The binder covers a patch of the UPF0102 protein SAMN04515692_1176, from Actinomycetes, formed by the N-terminal helix, a strand with the loop that follows it, and a loop nearer the C-terminus.

Target sequence: MALKDELGRRGEQVAADWLQEQGYALIDRNWRCPSGELDLVLRDGCTMVFAEVKTRSSLAFGHPFEAITAEKAARLRRLAAAWCHERGPGSVEVRIDAIAVTDAWTDRPVVEHLKGIV

The starting design is a helical minibinder of 86 residues: SKELKKLLSKLDKESAKEIMKFYEESKKKYPEKKPLLEKALVEMVESALEGDWDSVEPLLSFLKHQFGKEATKELAEAMKRVRAQQ

In silico complex, binder last:
Amino acid sequence: MALKDELGRRGEQVAADWLQEQGYALIDRNWRCPSGELDLVLRDGCTMVFAEVKTRSSLAFGHPFEAITAEKAARLRRLAAAWCHERGPGSVEVRIDAIAVTDAWTDRPVVEHLKGIV
Amino acid sequence: SKELKKLLSKLDKESAKEIMKFYEESKKKYPEKKPLLEKALVEMVESALEGDWDSVEPLLSFLKHQFGKEATKELAEAMKRVRAQQ
Repeated sequence: MALKDELGRRGEQVAADWLQEQGYALIDRNWRCPSGELDLVLRDGCTMVFAEVKTRSSLAFGHPFEAITAEKAARLRRLAAAWCHERGPGSVEVRIDAIAVTDAWTDRPVVEHLKGIV
Repeated sequence: SKELKKLLSKLDKESAKEIMKFYEESKKKYPEKKPLLEKALVEMVESALEGDWDSVEPLLSFLKHQFGKEATKELAEAMKRVRAQQ
């Protein structure tokens, strides 16, 4: 396995742990279908939250507001719909979020959460 | 280091020089980490050449953790320079 893949999974674990501490229920991780993959699927009351996780370095890069392109957002919306079709959660609100995890394998990772990026 | 030198030849001279400097200094200071150092640098430079900055960022942070913030400052600046040229 490439080192970059291992580091990315560390960032996803940090994000998942942080969101659960915020009161989200973790429903799925790394869910795959023929058209792609969802990083984290969580529930916040009646809202199903699909969180895209980006692992970052504190050395160089800016605010997560610029982390996801319109193309990526559209793909995430399609993947969220596919997940809901497969899992049949009933009538839920859907929200797509971005999580930036800075320095994920250190003792003090920083998590930034942008709700409703679409 | 043969693979790393090949990849570095595809970068501008200043960035390649700074990355090689980091490699040589880190290898000298922590010889037991040489395989990890080479793997991380090869993957990082390869990712940068492919325009995959989502992979570069965690590799930079990993190198900072392994080799220290001060040692990686110039490496990070070199990677920023490479990105700006794209």

All structures and binding outcomes here are computed predictions, not laboratory measurements. Each step mutates the working design, the best binder so far.

## Step 1: S61R and F62M

What do S61R and F62M, both in binder helix 4, do together?

Prediction: The pair ranks lower and is dropped. Ser61 touches target Ser57 and hydrogen-bonds to target Asp103, while Phe62 lies against the target's hydrophobic Leu3, Leu7 and Trp105. The mutant cannot be placed reliably, and neither mutation can be blamed alone.

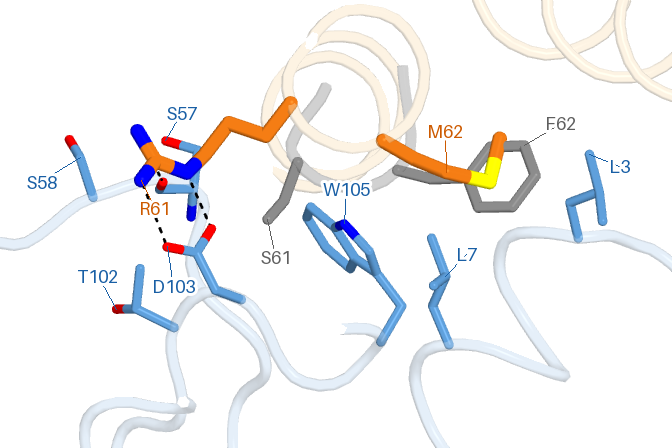
S61R and F62M, old side chains gray and new ones orange, with target Leu3, Leu7, Ser57, Asp103 and Trp105 in blue. Each close-up shows one of several predicted models, with close polar atoms joined by dashes; a bond that most other predictions lack is treated as absent in the text.

## Step 2: K64I

How does K64I in helix 4 fare?

Prediction: It ranks higher and joins the working design. Lys64 hydrogen-bonds to target Ser58, forms a salt bridge with target Asp103 and touches target Leu59. Isoleucine keeps only the Leu59 contact, while binder Glu57 gains a hydrogen bond to target Ser57. A nonpolar partner for Leu59 may matter more than the lost polar contacts.

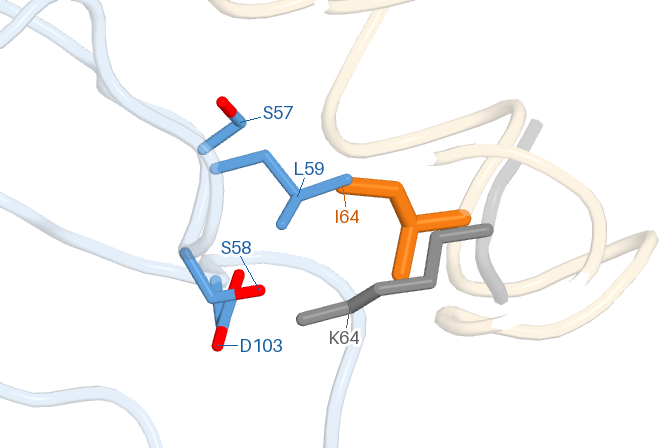
K64I beside target Ser58, Leu59 and Asp103.

## Step 3: K39G

What follows from K39G in helix 3?

Prediction: The calculation disfavors it, so Lys39 stays. Lysine rests against target Leu3, whereas glycine makes no lasting contact. Glycine's flexibility may also loosen the helix.

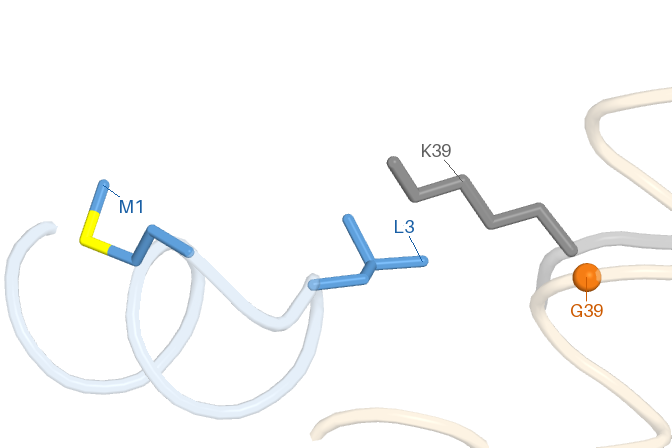
K39G with target Met1 and Leu3.

## Step 4: L36I and S61D

How do L36I in helix 3 and S61D in helix 4 affect the design?

Prediction: A stronger binder is expected, and both mutations are kept. Ile36 reaches target Leu3, which Leu36 does not consistently touch. Asp61 retains serine's contact with target Ser57 and adds hydrogen bonds to the backbone of target Asp103 and Ala104, despite Asp103's like charge. Either mutation could supply the gain.

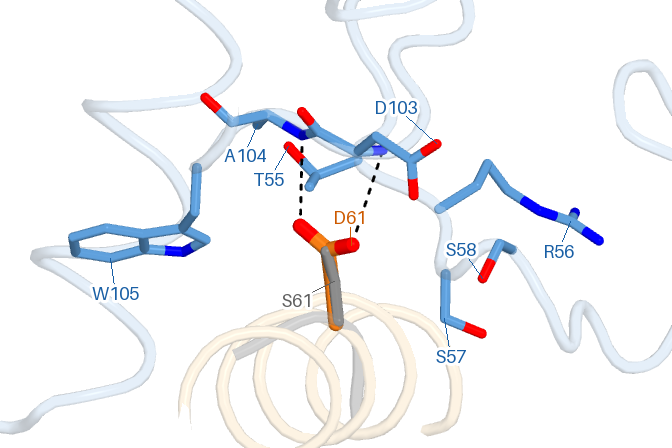
S61D among target Ser57, Asp103 and Ala104.

## Step 5: A40P

Where does A40P in helix 3 rank?

Prediction: It ranks far lower and is discarded. Ala40 only grazes target Leu3. Proline meets it more fully, and binder His65 reaches target Thr106, but binder Lys39, Glu43 and Lys69 lose their packing against target Leu3, Ala2 and Leu59, respectively. Lacking a backbone NH, proline probably distorts the helix.

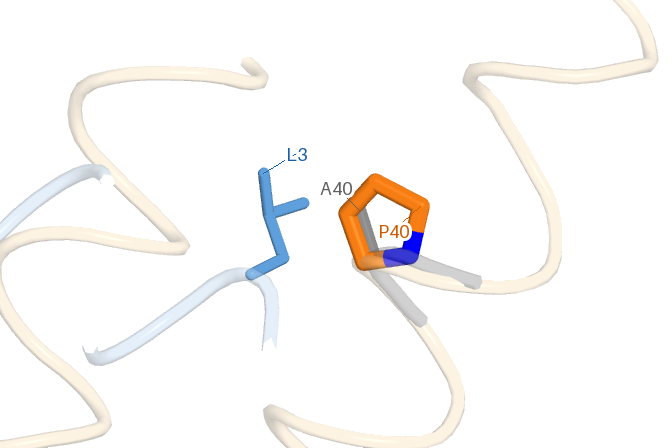
A40P next to target Leu3.

## Step 6: E57I

What is the effect of E57I in helix 4?

Prediction: The mutant is expected to be a much weaker binder, so Glu57 remains. Glutamate touches the target's Arg56, Ala60 and Phe61, forms a salt bridge with Arg56, and hydrogen-bonds to Ser57 and the backbone of Ser57 and Phe61. Isoleucine lies against target Thr55, Arg56 and Phe61 but cannot make those polar bonds, which likely explains the drop. Binder Leu60 and Ala76 also lose contacts with this target loop.

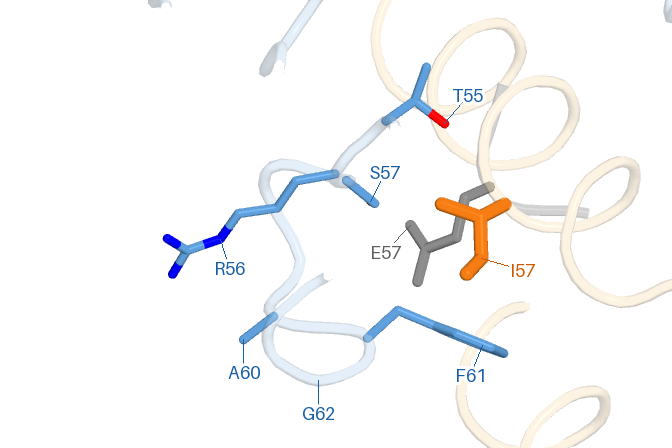
E57I with target Thr55, Arg56, Ser57, Ala60 and Phe61.

## Step 7: A40Y and A76V

What happens with A40Y in helix 3 plus A76V in helix 5?

Prediction: The calculation strongly disfavors the pair, and both alanines stay. Ala40 brushes target Leu3, and Ala76 sits against target Leu59. Larger side chains might crowd either site, but the mutant yields no dependable structure to show it.

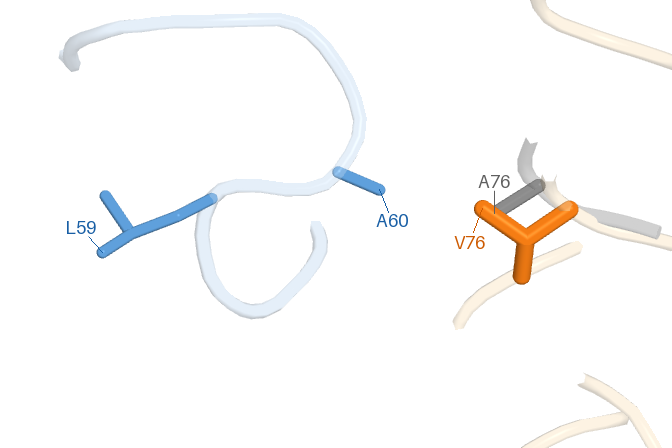
A76V near target Leu59 and Ala60.

## Step 8: E57D

How does E57D compare with the working design?

Prediction: It ranks lower and is not kept. Aspartate still touches target Arg56, but the salt bridge and the hydrogen bonds to target Ser57 and Phe61 disappear. Since the charge is unchanged, glutamate's extra reach appears to matter.

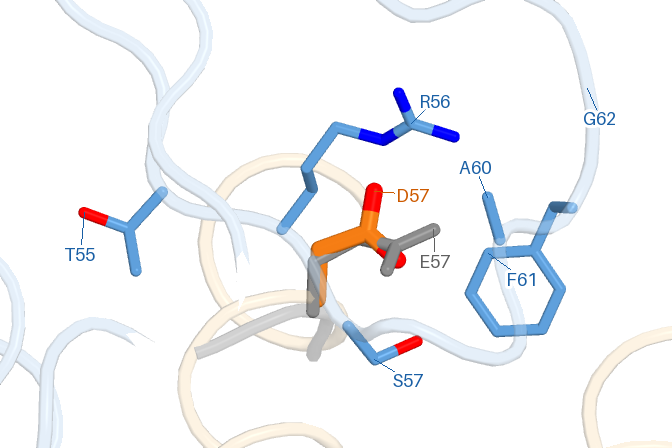
E57D with target Arg56, Ser57 and Phe61.

## Step 9: P58I

What does P58I in helix 4 do?

Prediction: It ranks far higher and enters the working design. Isoleucine keeps proline's contacts with target Leu7 and Thr55 and adds target Gly8. Binder Ser47 gains a hydrogen bond to target Lys4, and binder Asp61 meets target Thr55 while losing its bond to the Asp103 backbone. Binder Leu59 and Phe62 part from target Leu7 and Leu3, respectively. Fuller hydrophobic packing at position 58, perhaps with a more regular helix, plausibly outweighs these losses.

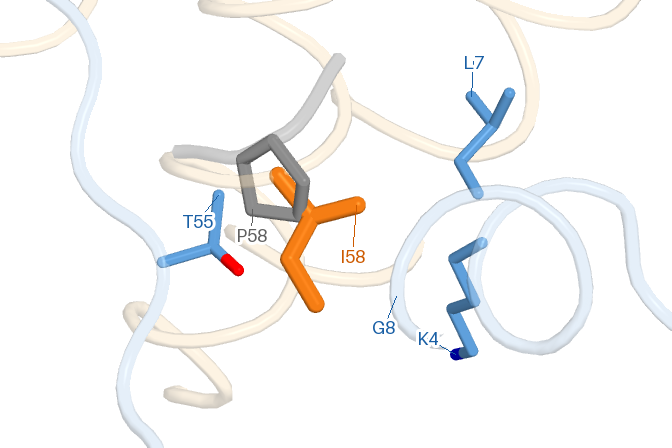
P58I with target Lys4, Leu7, Gly8 and Thr55.

## Step 10: D61S

What happens when D61S restores the original serine?

Prediction: A weaker binder is expected, so Asp61 is retained. Aspartate lies along target Thr55, Arg56 and Ser57, whereas serine touches target Ser57 and Trp105. This isolates a benefit of Asp61 in the current design, possibly its fit against the strand, despite the nearby negative charge of target Asp103.

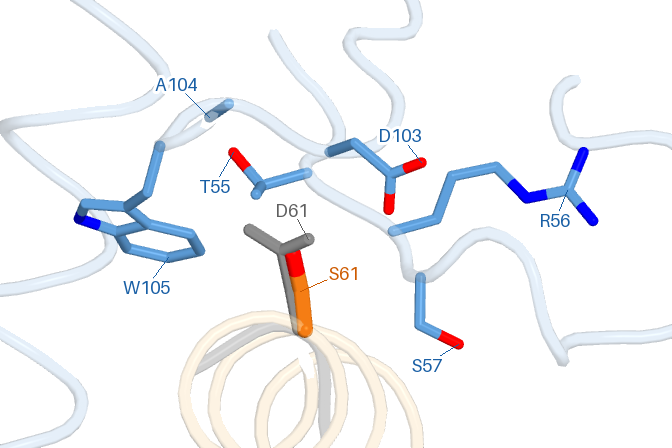
D61S among target Thr55, Arg56, Ser57, Asp103 and Trp105.

## Step 11: E43S

How does the design respond to E43S in helix 3?

Prediction: Its rank is about the same, and Glu43 stays. Glutamate touches target Ala2 and Leu3 and hydrogen-bonds to the backbone of target Leu3 and Lys4. Serine scarcely reaches Lys4, and binder Ser47 loses its bond to that residue. These contacts apparently add little, perhaps because water can satisfy the end of the target helix equally well.

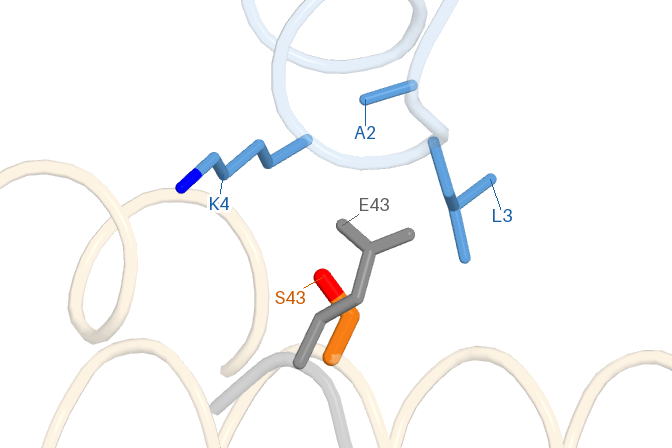
E43S beside target Ala2, Leu3 and Lys4.

## Step 12: D61H

Where does D61H place the design?

Prediction: It ranks far lower and is set aside. Histidine touches target Arg56 and Ala60 and bonds to the target's Ser57 backbone, but lacks aspartate's Thr55 contact, and the binder shifts. New salt bridges form elsewhere, yet binder Trp53 leaves target Phe61, and binder Glu57 loses its bond to the Ser57 backbone. The ring may be too bulky for the earlier arrangement.

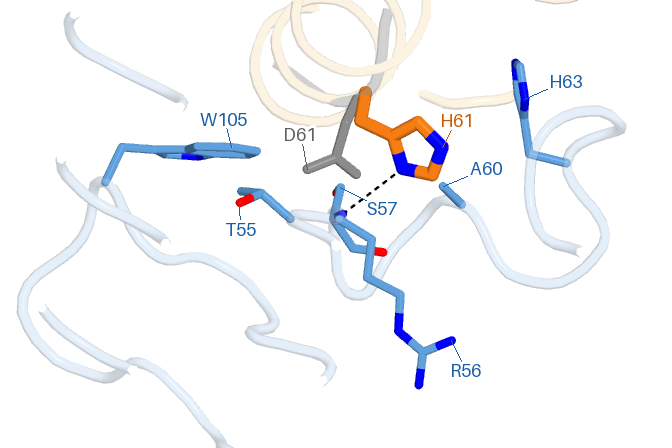
D61H, with the old binder overlaid on the new pose, near target Thr55, Arg56, Ser57 and Ala60.

## Step 13: K39M

What comes of K39M in helix 3?

Prediction: The calculation has no clear preference, so Lys39 remains. Methionine rests against target Leu3 as lysine does. Together with the glycine result, this suggests that a long side chain matters here more than a charge.

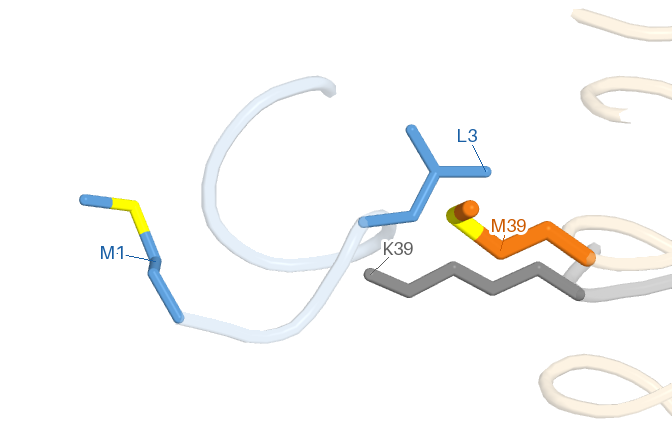
K39M with target Met1 and Leu3.

## Step 14: E43S and I58N

How do E43S and I58N fare in combination?

Prediction: The mutant is expected to be a far weaker binder and is dropped. Glu43 meets the start of the target helix, and Ile58 covers target Leu7, Gly8 and Thr55, but the mutant's placement is uncertain. Because E43S alone changes little, the likely cause is polar asparagine facing a largely nonpolar patch.

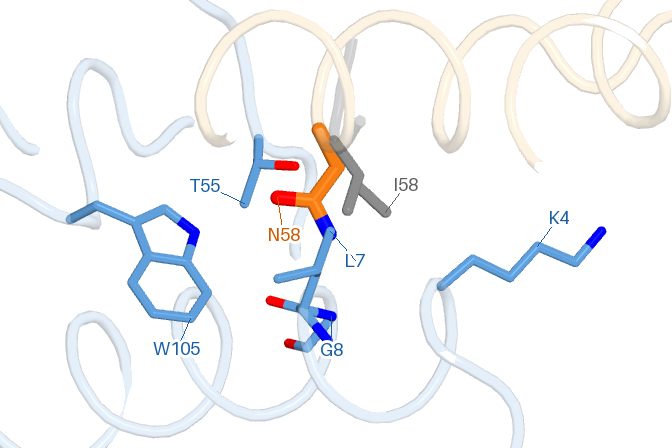
I58N with target Leu7, Gly8 and Thr55.

## Step 15: S55A

What is the outcome of S55A in helix 4?

Prediction: It ranks about level with the working design, which keeps Ser55. Both side chains touch target Lys4, although binder Ser47 loses its hydrogen bond to that lysine in the mutant. The Ser55 hydroxyl seems dispensable.

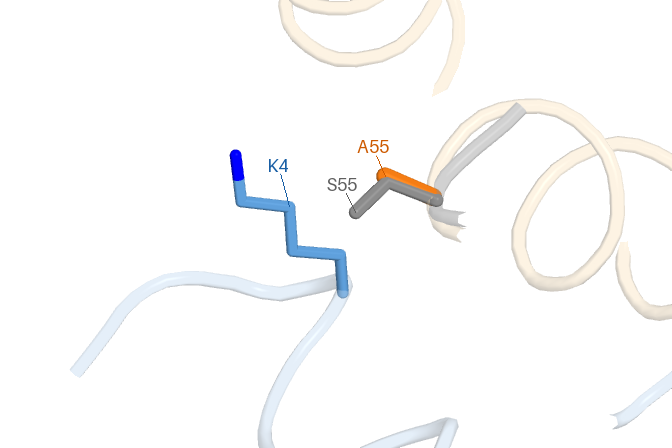
S55A next to target Lys4.

## Step 16: E43M and D61Q

What do E43M and D61Q do together?

Prediction: They are strongly disfavored by the calculation, and neither is kept. Methionine cannot reproduce Glu43's hydrogen bonds to the target backbone, and glutamine is longer than the aspartate lying along target Thr55, Arg56 and Ser57. Earlier steps make position 61 the likelier cause, but neither mutation is tested alone, and no trustworthy complex emerges.

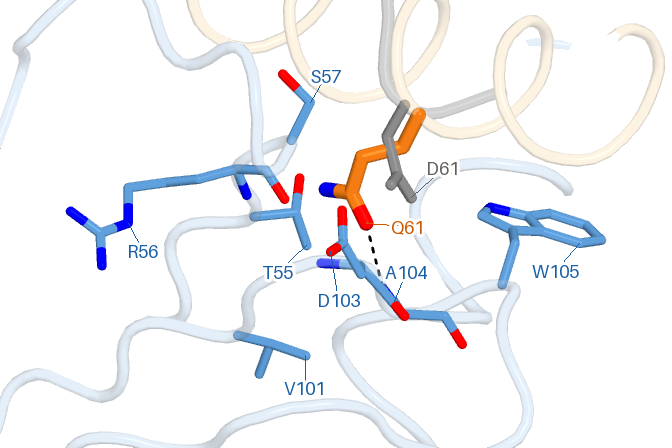
D61Q among target Thr55, Arg56, Ser57 and Asp103.

## What this target wants

The best design carries L36I, P58I, S61D and K64I and ranks far higher than the start, with a confidently predicted interface.

Final sequence: SKELKKLLSKLDKESAKEIMKFYEESKKKYPEKKPILEKALVEMVESALEGDWDSVEILLDFLIHQFGKEATKELAEAMKRVRAQQ

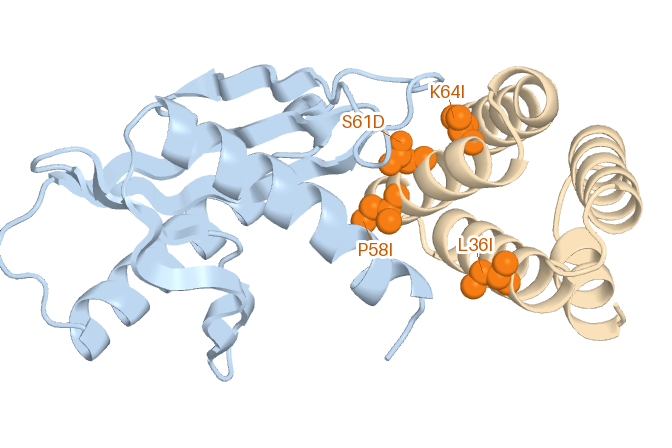
The whole final complex, with the target pale blue, the binder pale orange and side chains that differ from the start as orange spheres.

The predictions favor an interface centered on binder helix 4. Position 58 does best with hydrophobic isoleucine against target Leu7, Gly8 and Thr55. Position 57 calls for glutamate, long enough to hydrogen-bond to the target loop at Ser57 and Phe61. Compact aspartate is the preferred residue among those tried at 61, and isoleucine suits 64, beside target Leu59.

On the flanks, helix 5 covers target Leu59 and Phe61, while helix 3 covers target Leu3, where lysine or methionine serves at binder position 39. Serine is tolerated at 43 and alanine at 55. The predictions favor avoiding glycine at 39, proline at 40 or 58, a shorter or nonpolar side chain at 57, bulk at 61 and, probably, a polar residue at 58.